# Fitting an antibody to the helical face of a plant SAM domain

How does an antibody grip a surface where oily and charged groups sit side by side? This largely helical site mixes leucines and a methionine with glutamines, aspartates and an arginine. Covering the hydrocarbon is generally favorable, but polar groups buried along with it lose their water and need new partners.

The target was a SAM domain-containing protein from flowering plants (Mesangiospermae), and the binder was an antibody Fv. Every structure and binding outcome here was predicted by computation, and none was measured.

Target sequence: MIGQKFSKPQSEDTYYSRTRSMLQQLGLQKYEKNFKKGLLTDQTLPLLTDSALRDVKIPPGPRLLILDQIKRDPELVQAK

Starting binder: VH: QVQLVQSGAEVKKPGASVKVSCKASGYTFTDHYIHWVRQAPGQGLEWMGWIYPKIGVTNYAQKFQGRVTMTRDTSISTAYMELSRLRSDDTAVYYCARNLDHKSILYLRTLAYWGQGTLVTVSS VL: DIQMTQSPSSLSASVGDRVTITCRASQSISSGLNWYQQKPGKAPKLLIYAASSLQSGVPSRFSGSGSGTDFTLTISSLQPEDFATYYCQQSFSAPATFGQGTKVEIK

A model of the two together, with the target as the first chain:
């Protein structure tokens, strides 16, 4: 059984599920590590700013794509 | 309604470049991605890349990286695809396409509207 | 890149037949699968998106099913205008990739 119901620690991947999907769709999957390094989780998506993305060393073009997608897609930023 | 009208057929020699235009109407041009897809005679569909007209950022298929340039002019709602250093195997119909009318990121590569295609023939 | 493999490459069928075309992804794409129809000299036309959602204006005889790696396009009762080539395409991740196509011909 590979579920998260036995004593194994919870995977960090559960905190980045929506972020990973967004980055894959935008062709920006190589920046997932930048989000993890800066602890920019799914819960922080509605709070993201250009300066936050810059601080984790994401280039300007990708930053604009990410911020625009968050603005236009309210389902992406919804907490579950 | 949504319409994508492409520039006419072109005949080119190997080593030349071609620039195909795709004029959009019936929607807000800056709200959606424009994809470019080609089809060699008798062959299947091959995705080349996309441009997001709002900010001009592009994503190219690795095969075309270094030879393709996608641009747009938002004042005339027109996207462009330029392919350089043409070879005979670049002979194909080139299509522009727009994503589905949906704000969800899941549909960015769902190609709901297509231009009529532009035949580019590369021969010596 | 995610490889998309269609089966069969071609088939012959009669008007009224039930036609089934399959598409297999080289890795899971969840429900990120589209189907297109293309007639000679024409641009592709979106039929099905998100594996099973029917695009507006597409006849209800077309349906899609599947998730993960295995997907099916079904035409419940083939009509004369359905003789065309059909392509699947994954929309799960960049780069978008297409199957090689399935040509549906008159028997």
């Amino acid at each position: 059984m590979i579920g998260q119901k036995f004593s194994k620690p919870q995977s960090e991947d559960t905190y980045y599920s929506r972020t990973r999907s967004m980055l894959q769709q935008l062709g920006l999957q190589k920046y997932e590590k930048n989000f993890k390094k800066g602890l920019l989780t799914d819960q922080t998506l509605p709070l993201l700013t250009d300066s936050a993305l810059r601080d984790v060393k994401i280039p300007p073009g990708p930053r604009l794509l990410i911020l625009d997608q968050i603005k236009r897609d309210p389902e992406l930023v919804q907490a579950k | 309604q949504v319409q994508l009208v492409q520039s006419g057929a072109e005949v080119k020699k190997p080593g030349a470049s071609v620039k195909v235009s795709c004029k959009a109407s019936g929607y807000t041009f800056t709200d959606h991605y424009i994809h470019w897809v080609r089809q060699a005679p008798g062959q299947g569909l091959e995705w080349m890349g996309w441009i997001y007209p709002k900010i001009g950022v592009t994503n190219y298929a690795q095969k075309f990286q270094g030879r393709v340039t996608m641009t747009r002019d938002t004042s005339i709602s027109t996207a462009y695809m330029e392919l350089s250093r043409l070879r005979s195997d670049d002979t194909a119909v080139y299509y522009c396409a727009r994503n589905l009318d949906h704000k969800s990121i899941l549909y960015l590569r769902t190609l709901a509207y297509w231009g009529q295609g532009t035949l580019v023939t590369v021969s010596s | 890149d995610i490889q998309m493999t269609q089966s069969p490459s071609s088939l012959s069928a009669s008007v009224g037949d039930r036609v089934t075309i399959t598409c297999r992804a080289s890795q899971s794409i969840s429900s990120g699968l589209n189907w297109y129809q293309q007639k000679p000299g024409k641009a592709p036309k979106l039929l099905i998106y998100a594996a099973s959602s029917l695009q507006s204006g597409v006849p209800s005889r077309f349906s899609g099913s599947g998730s993960g790696t295995d997907f099916t396009l079904t035409i419940s009762s083939l009509q004369p205008e359905d003789f065309a080539t059909y392509y699947c395409q994954q929309s799960f991740s960049a780069p978008a990739t297409f199957g090689q196509g399935t040509k549906v011909e008159i028997k």

Binder residues carry H: for the heavy chain or L: for the light chain, and target residues have no prefix. Numbering runs sequentially along each chain rather than following an antibody scheme.

In the starting model, CDR-H2 lay over G61, L64, L65 and D68. CDR-H3 reached M22, Q25, L26, Q69 and D73, while CDR-H1 met R72 and CDR-L3 met Q25. A script chose the edits. Each mutant was built from and compared with the reference, meaning the best design up to that point.

1. Predicted binding after H:L106->I was on par with that of the reference. This CDR-H3 leucine only grazed S21 and Q25, and isoleucine grazed Q25 alone. With so little contact, moving a branch within the side chain probably had little to disturb. The starting design remained the reference.

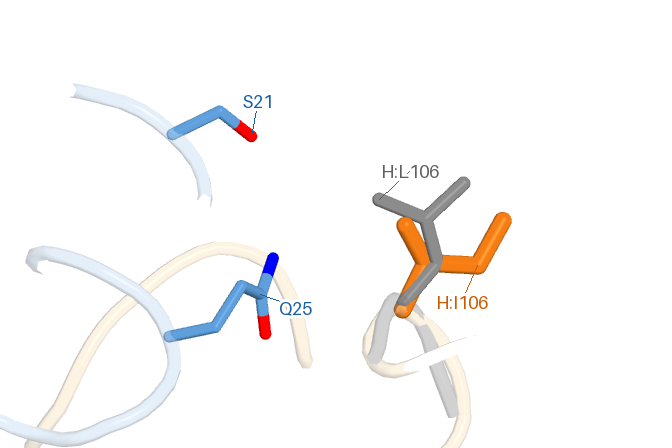
H:L106->I is shown near S21 and Q25, with the old side chain gray, the new one orange and target residues blue, as in all the close-ups. Throughout, dashed lines are the polar contacts of just the one model drawn; some don't hold up in repeat predictions, and the text doesn't count them.

2. In the H:Y33->T mutant, the modelled interaction was weakened. The CDR-H1 tyrosine made only light contact with L26, L65 and R72, and the mutant could not be placed reliably on the target. The ring may have filled space or braced neighboring loops in a way that little threonine could not. The tyrosine stayed.

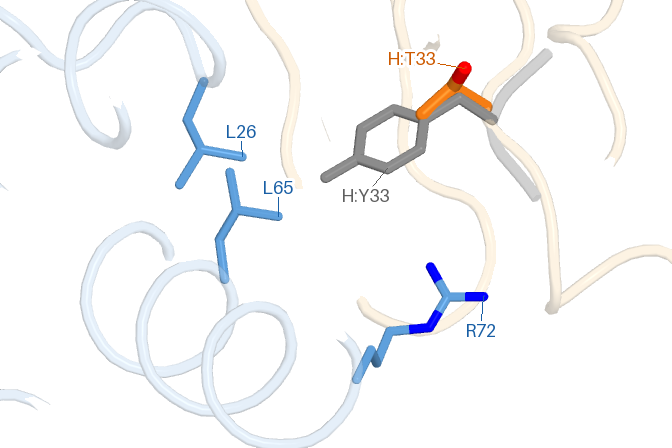
H:Y33->T is shown with target residues L26, L65 and R72.

3. H:D31->F/H:I55->E came out as probably far looser than the reference. The backbone of H:D31 had hydrogen-bonded to R72, and H:I55 in CDR-H2 had rested on L64 and L65. No dependable pose emerged for the mutant. A carboxylate facing two leucines, near the acidic D68, is a plausible liability, though the phenylalanine may share the blame. Both edits were dropped.

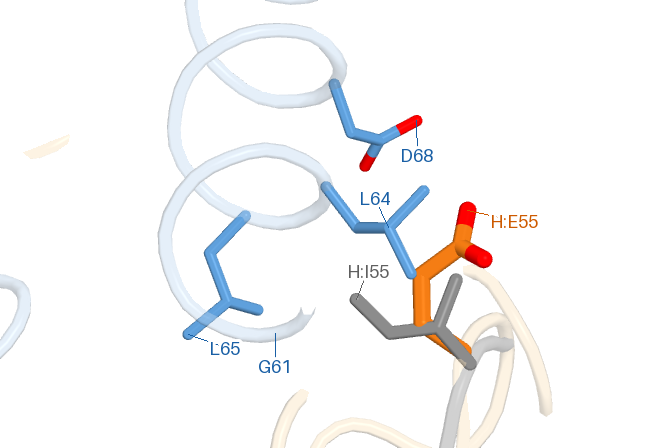
H:I55->E is shown with G61, L64, L65 and D68.

4. With H:L108->F, the binder was predicted to hold the target more loosely. The CDR-H3 leucine sat at the fringe of Q25, L26, Q69 and R72, and with phenylalanine the binding geometry became uncertain. A rigid ring might have crowded that junction, but there was no trustworthy structure to show it. The reference did not change.

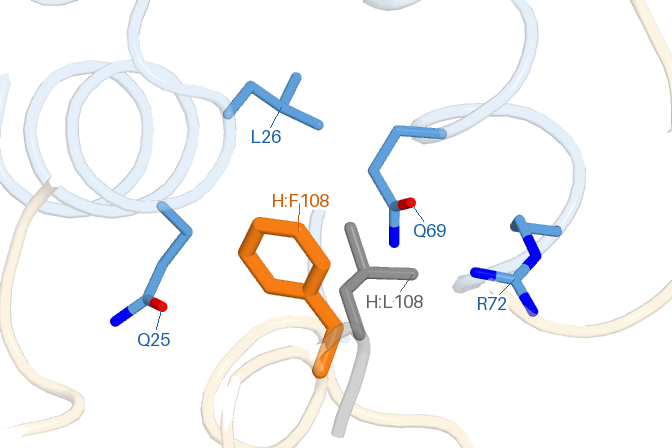
H:L108->F is shown with Q25, L26, Q69 and R72.

5. The next edit was H:R109->L, and the computed outcome was a large improvement. The CDR-H3 arginine had packed against Q25 and hydrogen-bonded to its side chain and backbone. Leucine kept only the packing. Elsewhere, H:L106 settled on R72, H:I105 came away from M22 and Q25, and H:K54 lost its packing on D68 and lay near the like charge of R72. These contacts do not readily explain the gain. Perhaps arginine's hydrogen bonds never repaid the cost of removing water from its charge and immobilizing its long chain. This mutant became the reference.

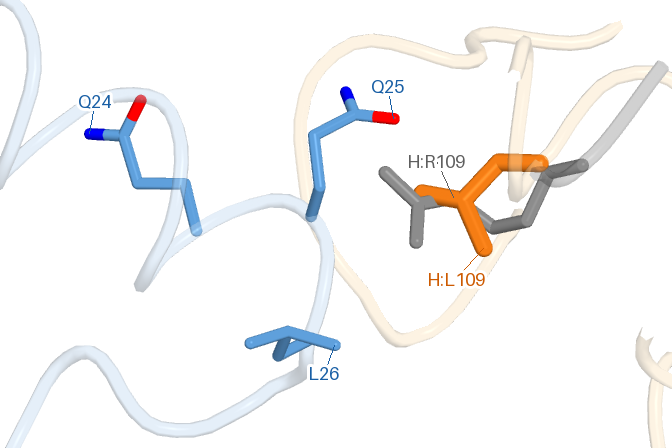
H:R109->L is shown with Q24, Q25 and L26.

6. H:I55->H/L:A94->L made predicted binding weaker. Histidine kept isoleucine's contact with L64 but not with L65. In CDR-L3, the alanine's backbone had hydrogen-bonded to Q29 and to the backbone of Q24, and leucine exchanged both bonds for packing on L26 and G27. H:Y52 also lost a hydrogen bond to R72. Either edit could have been responsible, and neither was kept.

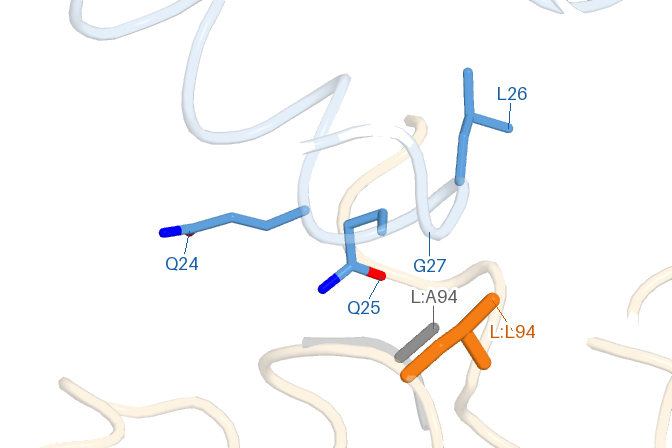
L:A94->L is shown with Q24, Q25, L26 and G27.

7. Modelled binding after H:L108->E/H:L109->I was worse than that of the reference. Glutamate replaced leucine's packing on L26 with a salt bridge to R72, a hydrogen bond to Q69 and a backbone hydrogen bond to Q25. However, isoleucine only brushed Q25, the pose shifted, and R72 lost its contacts with H:D31 and H:L106. The new polar bonds apparently did not cover the combined cost, and the pair was discarded.

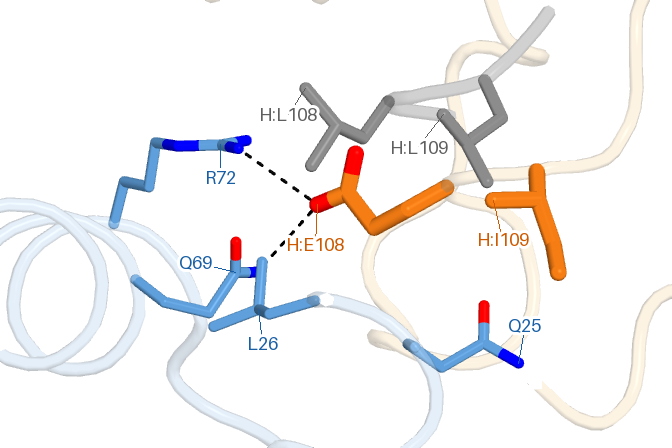
H:L108->E/H:L109->I is shown with Q25, L26, Q69 and R72.

8. In the H:I105->V mutant, the predicted interaction was preserved. In this reference's model, the CDR-H3 isoleucine just skimmed E75, and valine did the same. Losing a single carbon from such a lightly engaged side chain seemed to cost nothing. The reference stood.

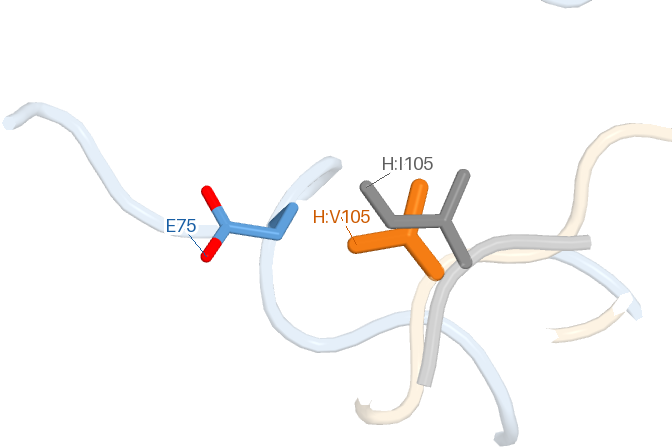
H:I105->V is shown beside E75.

9. H:V57->I/H:K103->T was modelled as probably tighter than the reference. In CDR-H2, valine had covered G61 and L65, and the longer isoleucine reached L64 as well. In CDR-H3, lysine had no persistent contact, whereas threonine's backbone hydrogen-bonded to Q69. H:I105 regained packing on M22 and Q69, and H:K54 on D68, although H:W50 and H:I55 left L65 and H:L106 left R72. Wider coverage of the leucines and a better seated loop are both plausible causes. The two edits went forward together as the new reference.

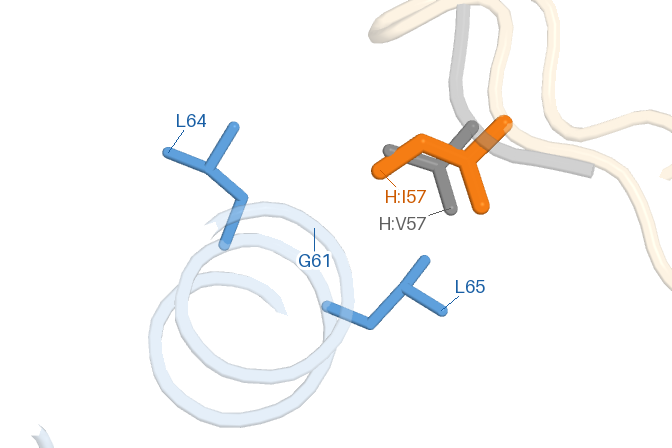
H:V57->I is shown with G61, L64 and L65.

10. With H:H32->Y/H:I105->V, the binder was expected to hold the target about as well as the reference did. Neither histidine nor tyrosine engaged the target consistently from that CDR-H1 position. H:I105 now packed on M22, Q25, L26 and Q69, with a backbone hydrogen bond to D73. Valine retained everything except L26, suggesting that this contact was dispensable. Neither edit was adopted.

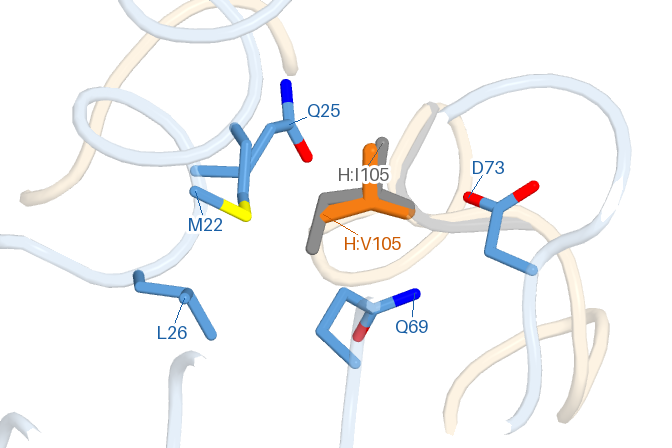
H:I105->V is shown with M22, Q25, L26, Q69 and D73.

11. The binder then received H:Y33->F/H:Y52->A, and the predicted outcome was a decline. Phenylalanine rested on L26, which the tyrosine had only grazed. In CDR-H2, H:Y52 had packed on L65 and D68 while hydrogen-bonding to D68 and R72, and alanine was left with a faint touch on L65. H:W50 and H:I55 returned to L65 without rescuing the mutant. Losing a residue that served both oily and charged partners was the likelier cause, though it was not tested alone. Both tyrosines stayed.

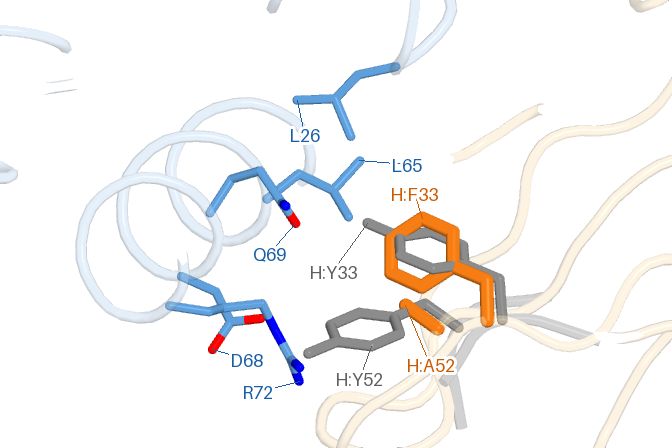
H:Y33->F/H:Y52->A is shown with L26, L65, D68, Q69 and R72.

12. H:H102->S/H:I105->V made no appreciable difference to computed binding. The CDR-H3 histidine had only a glancing contact with R72, and serine had no lasting one. Valine again gave up L26, and H:I57 slipped off L64. These losses were apparently affordable, but the mutant offered no gain and the reference was retained.

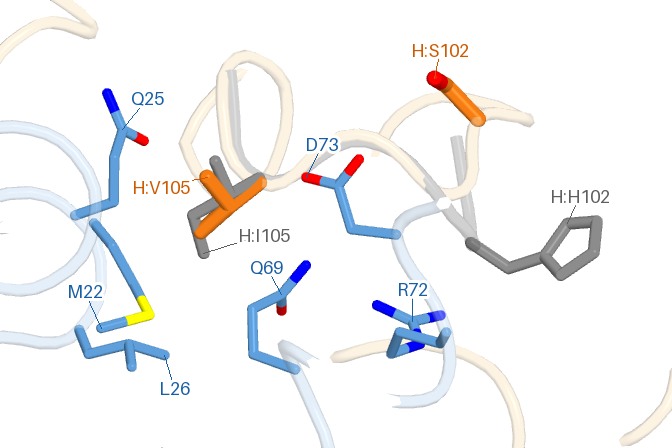
H:H102->S/H:I105->V is shown with M22, Q25, L26, Q69, R72 and D73.

13. Predicted binding after H:L109->P was far worse than that of the reference. Leucine's packing on Q25 shrank to a slight touch. H:S104 found D73 and E75, but H:I57 left L64, and both L:S93 and L:A94 lost their hydrogen bonds to Q29. Proline restricts the backbone and lacks an amide hydrogen, so it may have reshaped CDR-H3 and unsettled the light chain's grip. Leucine was kept.

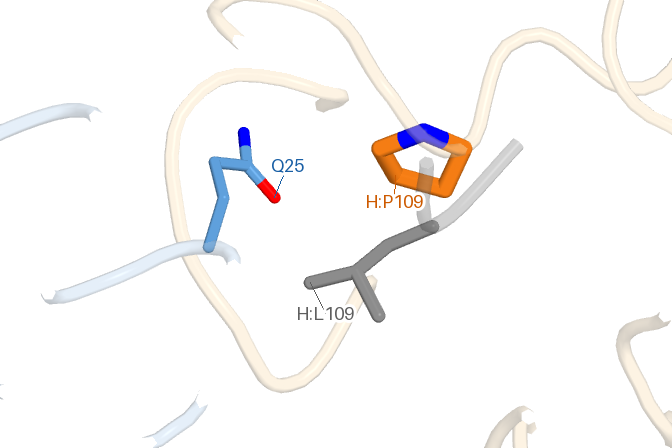
H:L109->P is shown beside Q25.

14. In the H:I105->T/L:S93->L mutant, the modelled interaction was greatly weakened. Threonine made the same contacts that valine had, missing only L26. In CDR-L3, leucine traded serine's hydrogen bond to Q29 for packing on Q24. That lost bond is a natural suspect, but threonine also placed a hydroxyl near the nonpolar M22, and the two effects could not be separated. Both edits were set aside.

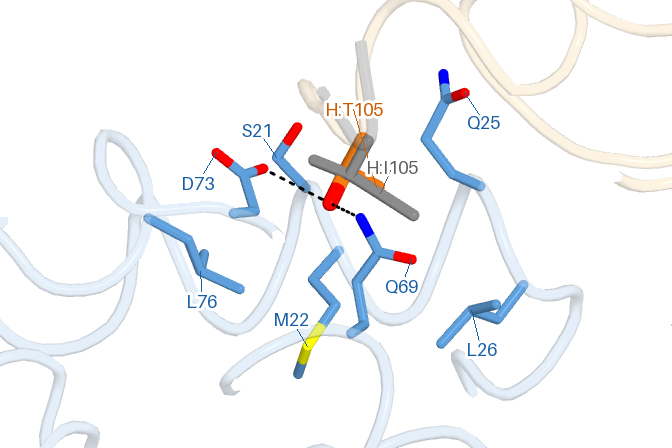
H:I105->T is shown with nearby target residues including M22, Q25, L26, Q69 and D73.

15. H:I105->V, made alone on the current reference, was predicted to be probably indistinguishable from it. Valine held on to M22, Q25, Q69 and the backbone bond to D73, while H:I55 picked up L65. With no second edit to cloud the comparison, this supported the idea that reaching L26 from here was optional. Isoleucine remained in place.

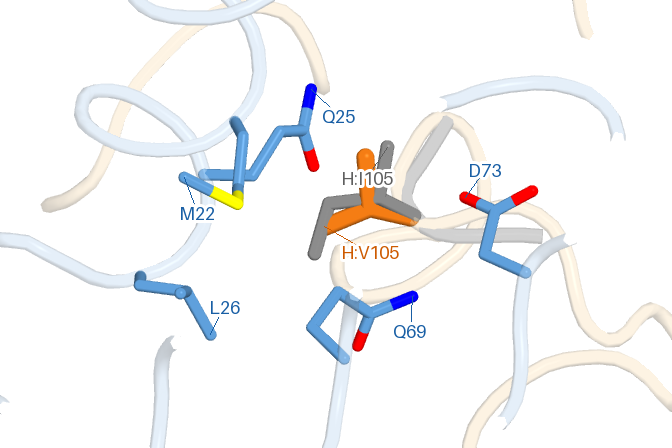
H:I105->V is shown among M22, Q25, L26, Q69 and D73.

16. With H:I55->L/L:F92->S, the binder was predicted to grip the target more tightly. Isoleucine had packed on L64 alone, whereas leucine spanned L64 and L65, and H:W50 also regained L65. In CDR-L3, phenylalanine had packed on Q24 and made a backbone hydrogen bond to Q25, while serine merely grazed S21, Q24 and Q25. A better fit over the leucines could explain the gain, but so could removing a bulky ring from a polar surface. The pair was carried into a new reference.

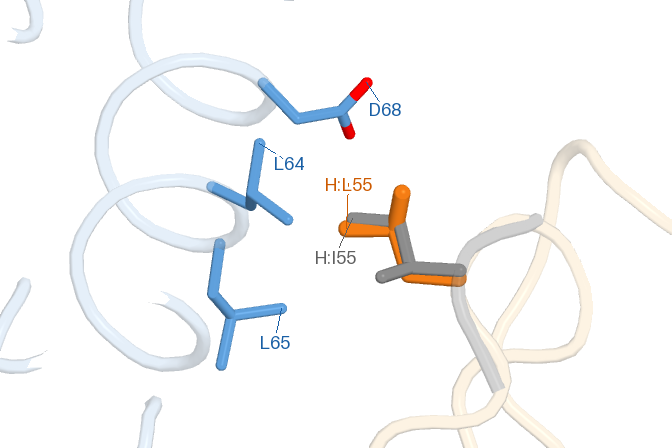
H:I55->L is shown with L64, L65 and D68.

17. L:A94->I made computed binding weaker. Isoleucine kept alanine's bond to the Q24 backbone and added packing on G27, but lost the bond to Q29. L:S93 also let go of Q29, and H:W50 left L65. New contacts from H:T103 to R72 and from H:I105 to Q25 did not compensate. Like the earlier leucine at this position, the larger side chain may have pushed CDR-L3 away from Q29. Alanine stayed.

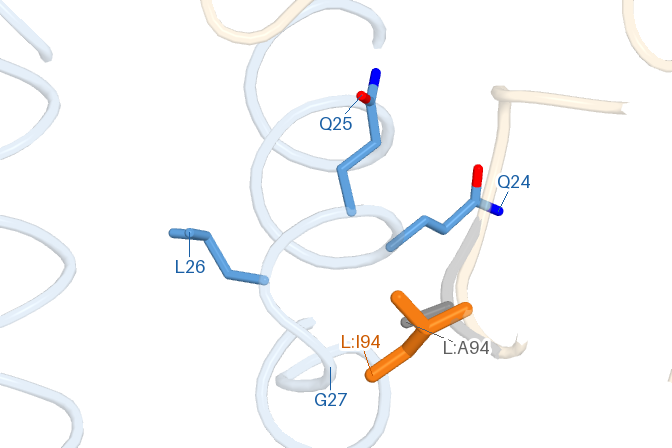
L:A94->I is shown with Q24, Q25, L26 and G27.

18. Modelled binding after H:L55->V/H:T103->P was worse than that of the reference. The shorter valine scarcely reached L64 and L65, where leucine had packed, while proline preserved threonine's backbone hydrogen bond to Q69. The visible loss was therefore over the leucines, though strain from proline could not be excluded. Neither edit was retained.

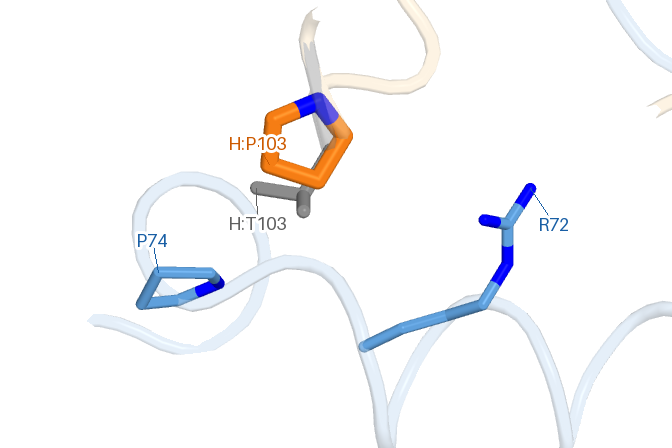
H:T103->P is shown with R72 and P74.

The best design overall was mutant 16, which carried H:I55->L/H:V57->I/H:K103->T/H:R109->L/L:F92->S. It was predicted to bind far better than the starting antibody, with moderate confidence in the modelled interface.

Final binder: VH: QVQLVQSGAEVKKPGASVKVSCKASGYTFTDHYIHWVRQAPGQGLEWMGWIYPKLGITNYAQKFQGRVTMTRDTSISTAYMELSRLRSDDTAVYYCARNLDHTSILYLLTLAYWGQGTLVTVSS VL: DIQMTQSPSSLSASVGDRVTITCRASQSISSGLNWYQQKPGKAPKLLIYAASSLQSGVPSRFSGSGSGTDFTLTISSLQPEDFATYYCQQSSSAPATFGQGTKVEIK

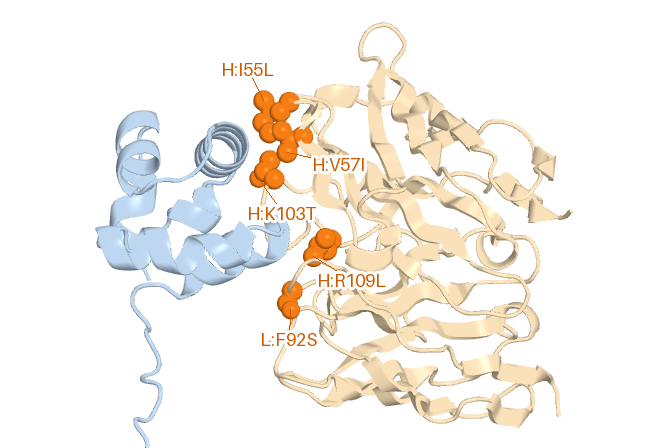
The whole final complex is shown with the target pale blue, the binder pale orange and the side chains that differ from the start as orange spheres.

What does this target want from a binder? Over G61, L64 and L65, the predictions favor nonpolar side chains with enough reach, supplied by H:L55 and H:I57, with H:W50 bridging L65 and L26. Beside them, they favor keeping H:Y52 and H:K54 as partners for D68. Against Q25, they favor leucine at H:109 over arginine or proline, the clearest preference established by single edits. At H:105, either isoleucine or valine suits the surface around M22.

Around the polar rim, the favored design relies heavily on backbone hydrogen bonds: H:D31 to R72, H:T103 to Q69, H:I105 to D73, L:S91 to Q25, and L:A94 to Q24 and Q29. The predictions favor keeping L:S93 and L:A94 small, since every mutant that lost a bond to Q29 fared worse.

The edits to avoid on these predictions are proline at H:109, threonine at H:33, phenylalanine at H:108 and a bulky residue at L:94. Paired edits also argue, less firmly, against a polar or short side chain at H:55, glutamate at H:108 and removal of the H:Y52 ring.